A tyrosine sat in a loop at one side of our site, next to a stretch of β-sheet lined with hydrophobic and charged side chains. The target was a putative type IV pilus assembly PilZ protein from Megalodesulfovibrio gigas, and we began with a 72-residue minibinder.

The target sequence: MHTFFADPQGMVTIVCPHCSRERRIDAARYKQGKKPLLVTCSCGHRFESHLELRQAPRKRVQLAGEYTHLETQERDELLIQNLSLTGMRFSIPDPHDVRMGDRLRVSFVLETPLRPTITRELEITGISRQVIHGRFTNAPARDADLGFYLMSQPQD

The starting binder: SMVPEYANAAGVAREILTLAGLPGLAPEADRVFIDERDPDIVIVTFKSGVYLIFRWDGETAELLARRRRPRQ

Predicted starting complex, target first:
Amino acid sequence: MHTFFADPQGMVTIVCPHCSRERRIDAARYKQGKKPLLVTCSCGHRFESHLELRQAPRKRVQLAGEYTHLETQERDELLIQNLSLTGMRFSIPDPHDVRMGDRLRVSFVLETPLRPTITRELEITGISRQVIHGRFTNAPARDADLGFYLMSQPQD
Amino acid sequence: SMVPEYANAAGVAREILTLAGLPGLAPEADRVFIDERDPDIVIVTFKSGVYLIFRWDGETAELLARRRRPRQ
């Protein structure tokens, strides 16, 4: 089962877990409480999906991770301060030359019992002093581990 | 592209067909597809190759068309 969340416009991007092909749909027009959907991608892969009208949860976190700059191959540590299925807010403690529009590959370990490693590509969408915002660019709803982590109550 | 359908086709088809006054067709139903542009439009296929198009809002179902799939 893969859960896909609506964006602020109420649109959901369904992503094939096999080939990463995407389809953007208006989630509010589907009967969410009736049955899970079965999606067949043109690549031949079939998967069950759930469309969630509520926006993906954001979680305030303190997760260490690392990045690789996709153009320069620079590697360094980063500190994640806020995380969602669609992006993250982070800082880079050491001196760096990360700029708007840069593409990074980021990797971090979730603090759940299985400690899964999450690897994502992202594009830099905002820089303010030491705070950097990035949007995930490669199928933001592809990993059940991240989705589960974000839906967990941080203080339950 | 991606084509959505209901995973529990038998249960969903039985509900739609019953609402539309056609409960006797439910055992022969195969799959239930959702229209690309209007999710209230659903297509119930049958093993025979016939398919029925409904407008289904969750409470009522209206048969809109009956078609047959081309051979091949």

Nobody measured binding here: every structure and outcome came from a prediction model.

That tyrosine was the target's Tyr30, and the binder's Ile34 and Pro39 rested against it. The binder's first strand paired with the target's sheet through backbone hydrogen bonds to Ser42, Thr40, Leu38 and Pro36, while binder Met2 nestled among target residues including Ile14, Arg23 and Val39. Each trial mutated the baseline, meaning the best binder up to that point.

## Trial 1

For E5M+A7M+D38S+P39D, the predicted binding outlook was negative. The model could not place this binder with confidence, so there were no new contacts to read. Binder Glu5 and Asp38 had formed salt bridges with target Arg46 and Arg29. Removing those charges may have hurt, but no single mutation could be blamed.

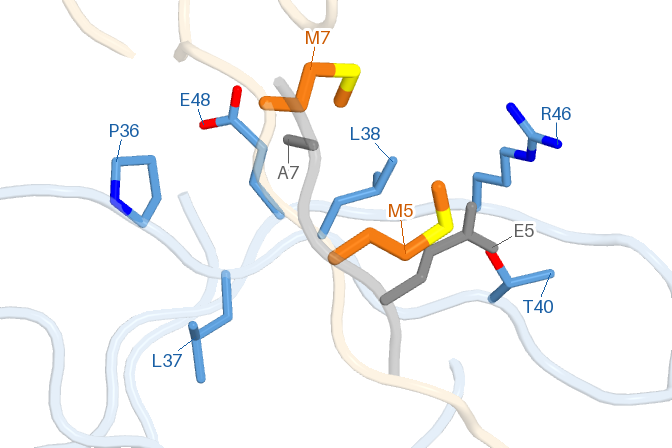
A7M and E5M near target Pro36, Leu38, Arg46 and Glu48, with old side chains gray, new ones orange and target residues blue. The close-ups each come from a single predicted structure, whose polar contacts are dashed; the text goes by what most predictions agree on, which may be fewer bonds.

## Trial 2

Per the model, P39D alone probably raised affinity. The loop proline had leaned on target Arg29 and Tyr30, whereas aspartate met Ile25 and hydrogen-bonded to the backbone of Asp26. That polar anchor may have helped, as may new packing elsewhere, including binder Tyr6 against target Tyr30. P39D entered the baseline.

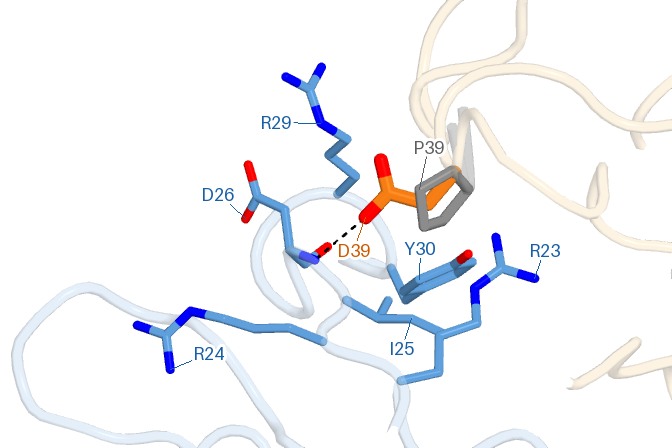
P39D near target Ile25, Asp26, Arg29 and Tyr30, with the old binder overlaid on the new pose.

## Trial 3

With E36L, the computed call was weaker binding than the baseline. The loop's backbone hydrogen bond to target Arg23 gave way to leucine packing against Arg23, Ile25 and Tyr30. Binder Asp35 also lost its bond to Arg23, and binder Arg37 drew near that like charge. The extra packing apparently could not compensate.

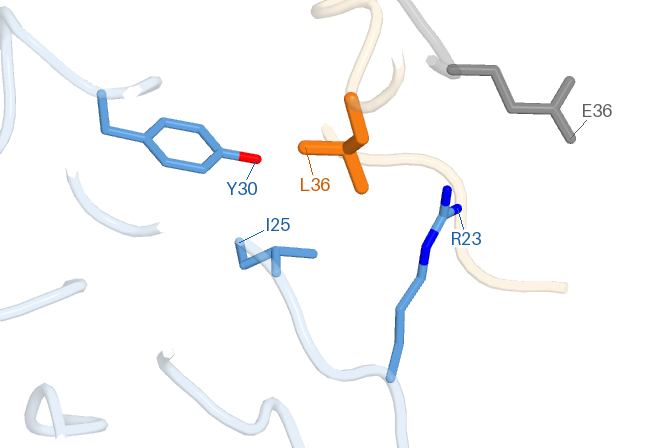
E36L near target Arg23, Ile25 and Tyr30, with the old binder overlaid on the new pose.

## Trial 4

Predicted binding strength for A7I+D38N seemed higher than for the baseline. Just past the first strand, isoleucine kept alanine's contacts with target Pro36 and also reached Leu37, Leu38 and Glu48. Residue 38 only grazed target Arg23 before and after. The added hydrophobic contact was a plausible cause, though not isolated, and both mutations were carried forward.

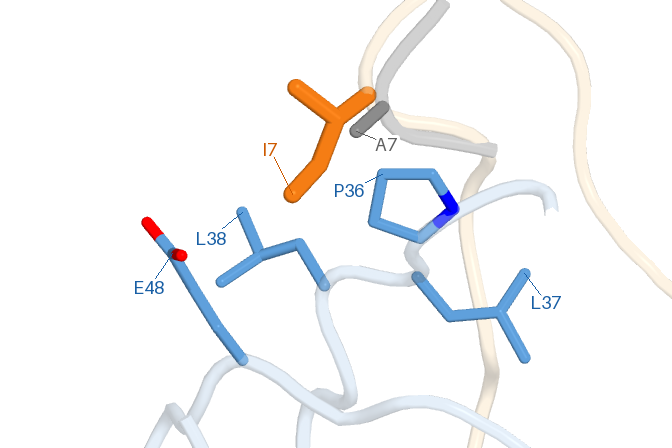
A7I beside target Pro36, Leu37, Leu38 and Glu48.

## Trial 5

The modelled outlook for V3S+P4F+I7A+D39P was positive. In the first strand, Pro4 had touched only target Leu37, while phenylalanine spread across Ile14, Arg23, Ile25, Tyr30, Leu37 and Val39. Binder Ser3 kept the backbone pairing with target Thr40.

Positions 7 and 39 reverted to their starting residues, and binder Asn38 and Asp40 gained polar links to target Arg29 and Lys31. An aromatic ring filling a largely hydrophobic hollow was an attractive explanation, but the credit belonged to the whole set, which became the baseline.

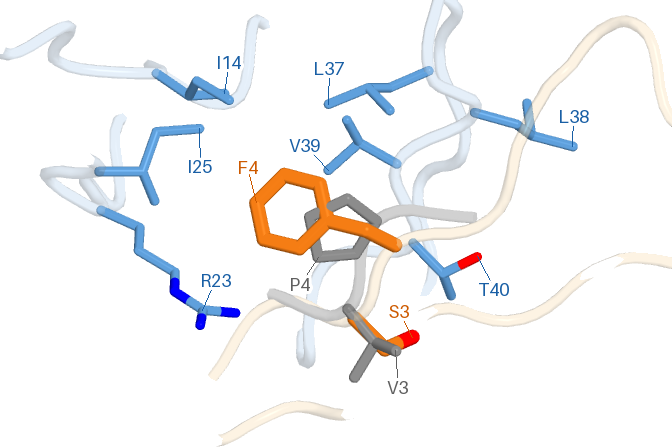
P4F and V3S near target Ile14, Arg23, Ile25, Leu37, Val39 and Thr40.

## Trial 6

According to the model, D30E probably strengthened binding. Neither acid made steady contact with the target from this spot in the binder's second strand, so the contacts offered no explanation. Glu30 joined the baseline.

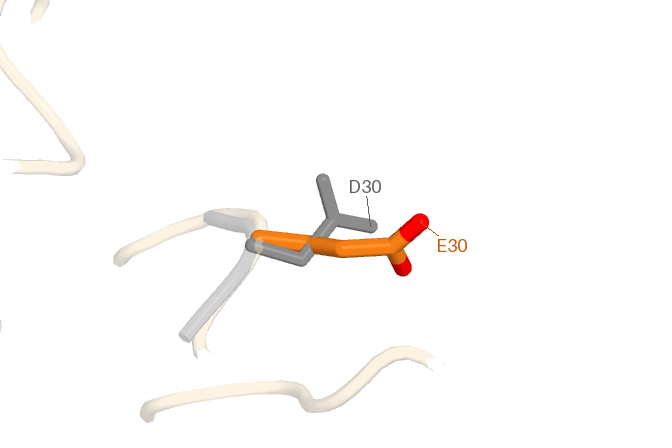
D30E, with no target residue close enough to draw.

## Trial 7

For Y6R, the prediction was much weaker binding. The first-strand tyrosine had lain against target Lys35 and Leu37. Arginine kept Leu37 and hydrogen-bonded to Gln32 and the Tyr30 backbone, but left Lys35, and binder Trp56 lost its hold on target Lys31. A ring probably suited this lysine-rich edge better than another positive charge.

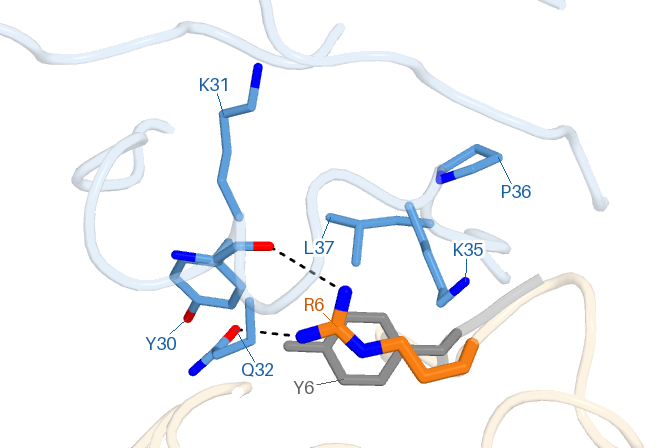
Y6R among target Tyr30, Lys31, Gln32, Lys35 and Leu37.

## Trial 8

Computed binding strength for S1N+F4I fell far below the baseline. Asparagine preserved the terminal hydrogen bonds to target Ser42. Isoleucine touched target Arg23 and Leu37 but missed Ile25, Tyr30 and Val39, which the ring had covered. That made position 4 the likelier cause, although both mutations came together.

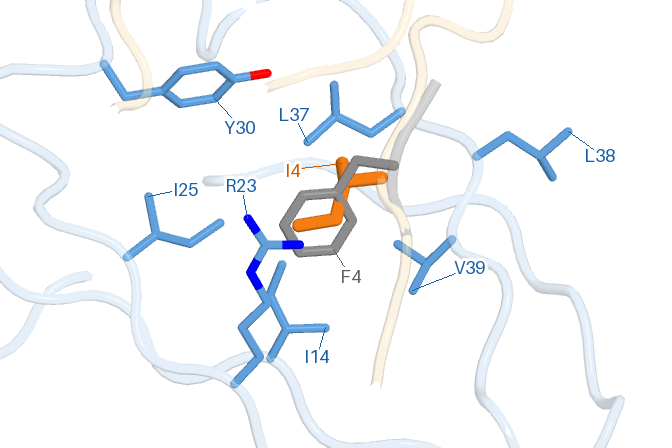
F4I near target Arg23, Ile25, Tyr30, Leu37 and Val39.

## Trial 9

For F4Q, the predicted outlook was strongly negative. Glutamine touched and hydrogen-bonded to target Tyr30, but gave up Arg23, Ile25 and Val39. This single mutation suggested that a polar link was a poor trade for broad nonpolar coverage.

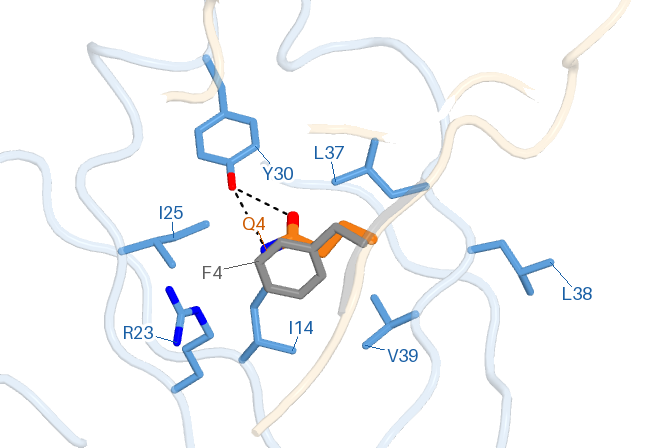
F4Q near target Arg23, Ile25, Tyr30 and Val39.

## Trial 10

Per the model, F4L+E5R+N38S+W56H probably lowered affinity sharply. The pose shifted, and binder Leu4 reached target Ile14, Ile25 and Val39 but not Arg23 or Tyr30. Binder Arg5 put a positive charge beside target Arg46, where the salt bridge had been. Binder Ser38 let go of target Arg29, and His56, in the fourth strand, lacked tryptophan's contacts with Lys31 and Lys35. Any of these could have contributed.

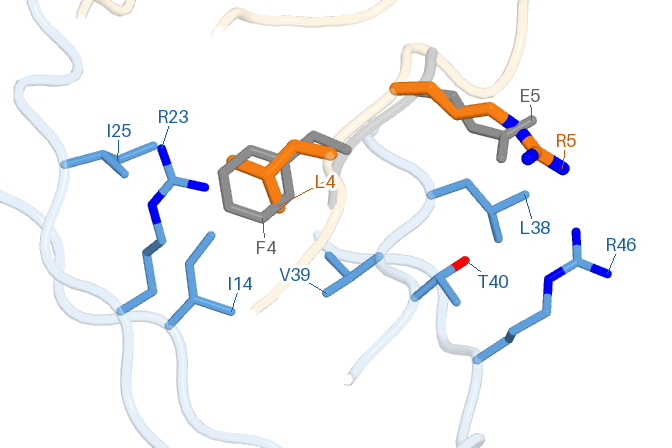
F4L and E5R near target Ile14, Ile25, Leu38, Val39 and Arg46.

## Trial 11

The computed call on E5Q+R31S was greatly weakened binding. Binder Gln5 kept the backbone pairing and packing with target Leu38, but could not form the Arg46 salt bridge. Serine removed a second-strand positive charge from beside that same target arginine. Any relief from repulsion was apparently not enough.

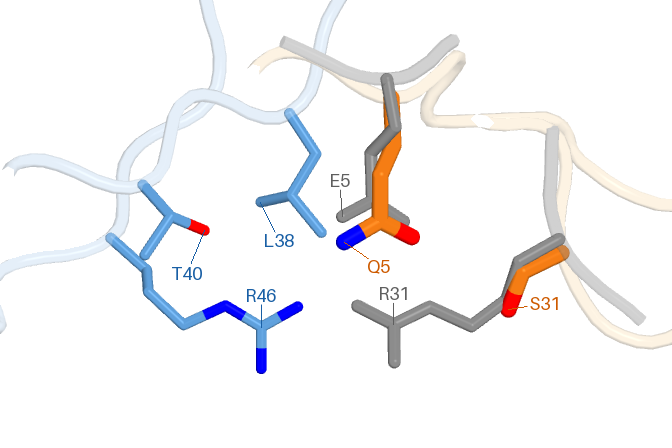
E5Q and R31S near target Leu38, Thr40 and Arg46.

## Trial 12

The A7W+D40Q variant was expected to bind far more weakly than the baseline. Tryptophan added contact with target Leu38. In the binder's loop, however, Asp40 had by now been paired with target Arg29, and glutamine merely brushed Gln32. Binder Asn38 lost Arg29 too. The lost polar links may have mattered, or the bulk at position 7.

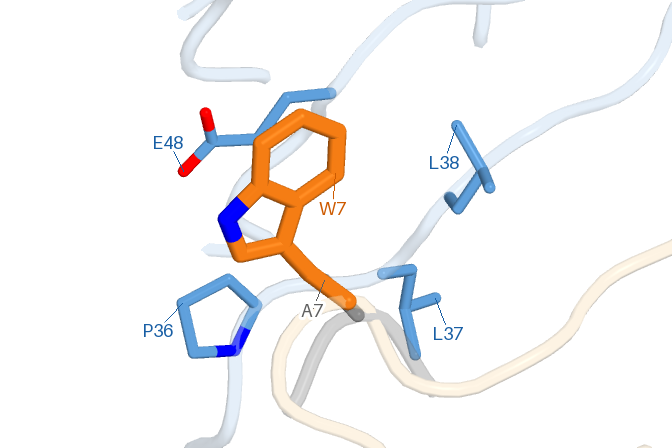
A7W beside target Pro36, Leu38 and Glu48.

## Trial 13

For E15D, the modelled outlook was very unfavorable. Both acids reached from the binder's first helix to form a salt bridge with target Lys35, so the contacts did not explain the drop. Aspartate's shorter reach and lower helix propensity were possible reasons.

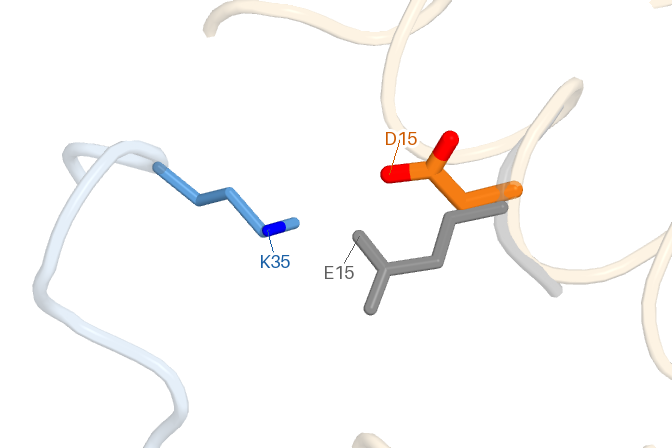
E15D beside target Lys35.

## Trial 14

In the model, R31Q probably reduced affinity. The binder's arginine had sat near target Arg46, and neutral glutamine scarcely touched it. Removing an apparent repulsion would normally be expected to help, so the contacts left this result unexplained.

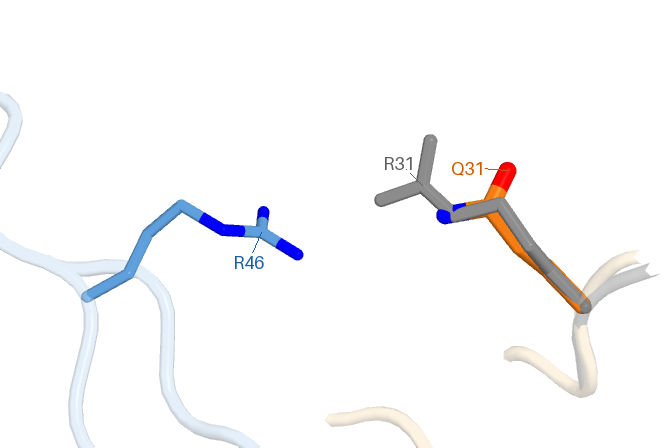
R31Q near target Arg46.

## Trial 15

With E5L, the predicted verdict was a large loss of binding. Leucine kept the backbone bond to target Leu38, but lost both the packing there and the Arg46 salt bridge. Along with the glutamine and arginine variants, this single mutation suggested that glutamate's charge mattered.

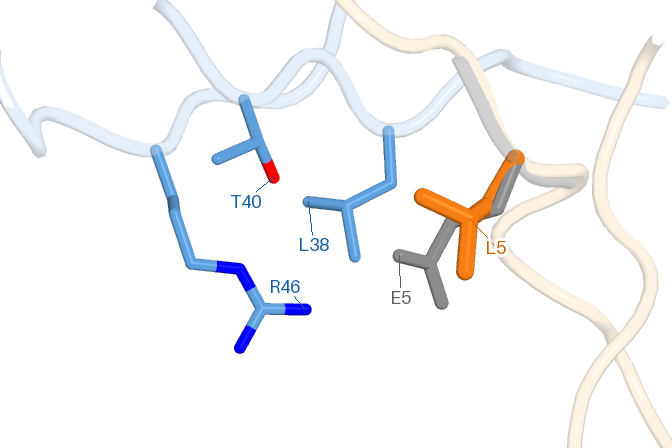
E5L near target Leu38, Thr40 and Arg46.

## Trial 16

Modelled binding for M2L+F4L+E5D+Y6P seemed far weaker than for the baseline. No reliable pose emerged. The mutations replaced the first strand's main contact side chains, and proline lacks the backbone NH that a sheet uses, but their separate effects could not be read.

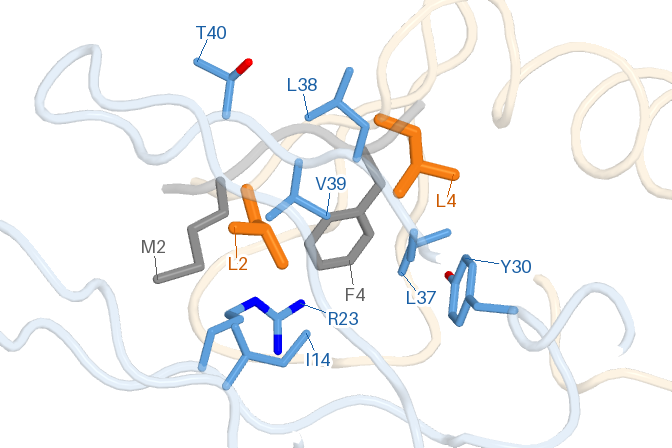
M2L and F4L near target Ile14, Arg23, Tyr30, Leu37 and Val39.

## Trial 17

The computed outlook for F4I+D40H was decidedly poor. Binder Ile4 touched target Arg23, Leu37 and Val39, again missing Ile25 and Tyr30. Binder His40 lay against target Arg29 and bonded to its backbone, but the salt bridge was gone. Either loss could have contributed.

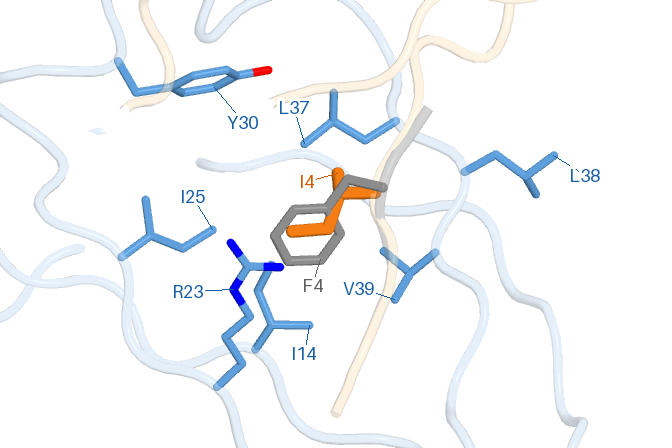
F4I among target Arg23, Ile25, Tyr30, Leu37 and Val39.

## Trial 18

Per the model, P39V probably cut affinity substantially. Valine touched target Arg29 and Tyr30 just as proline had, yet binder Phe4 lost Tyr30 and binder Trp56 lost Lys31. Perhaps valine changed how the loop sat. Rigidity alone could not be the rule, since aspartate had outperformed proline in the starting design.

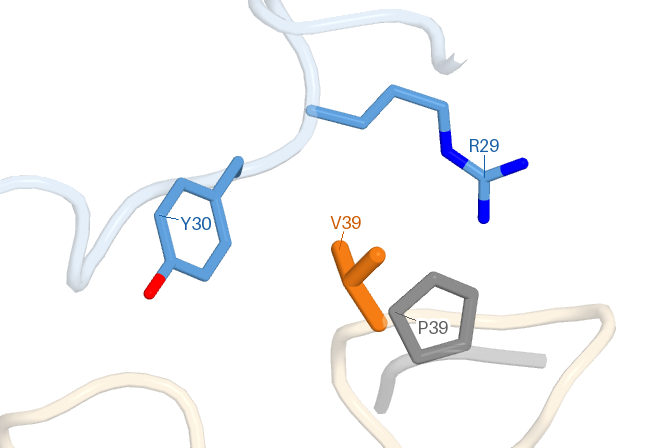
P39V beside target Arg29 and Tyr30.

## Trial 19

For E5L+A7S+E36D+D57W, the prediction was greatly reduced binding. Binder Leu5 again lacked the bridge to target Arg46, and Ser7 traded packing on target Pro36 for another hydrogen bond there. Binder Asp36 kept the backbone bond to target Arg23, while loop residue 57 still only skimmed Lys31. E5L had caused a large predicted loss alone and may have been enough here.

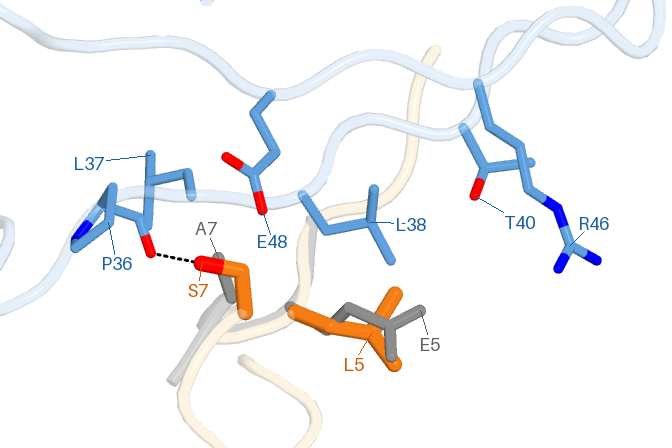
A7S and E5L near target Pro36, Leu38, Arg46 and Glu48.

## What the target wanted

The best design was the baseline set in trial 6. It carried V3S+P4F+D30E+D38N relative to the start and was predicted to bind far better, with a confidently modelled interface.

Its sequence: SMSFEYANAAGVAREILTLAGLPGLAPEAERVFIDERNPDIVIVTFKSGVYLIFRWDGETAELLARRRRPRQ

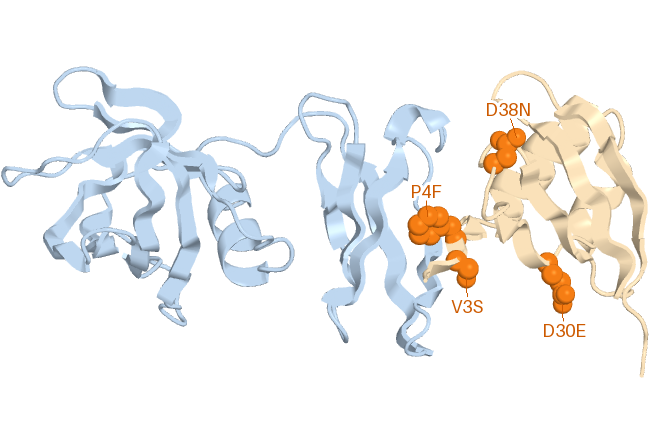
The final complex, with the target pale blue, the binder pale orange and side chains that differ from the start as orange spheres.

The predictions favored a binder strand paired along the target's sheet from Ser42 to Pro36. On that strand they favored phenylalanine at 4 across target Arg23, Ile25, Tyr30 and Val39, glutamate at 5 for Arg46, and tyrosine at 6 against Lys35 and Leu37. Binder Met2 packed extensively but was never changed alone. Alanine sufficed at 7.

Around the strand, the favored design met target Lys35 with Glu15, Arg23 with the backbone of Glu36, Arg29 with Asn38 and Asp40, Tyr30 with Ile34 and Pro39, and Lys31 with Trp56. Several of these were never tested singly, and the preferences for binder Glu30 and Arg31 remained unexplained.

The predictions argued against a smaller or polar replacement for binder Phe4, losing the charge at 5, arginine at 6, a shorter acid at 15, leucine at 36 and valine at 39. Above all, they favored preserving the first strand's aromatic packing and its salt bridge.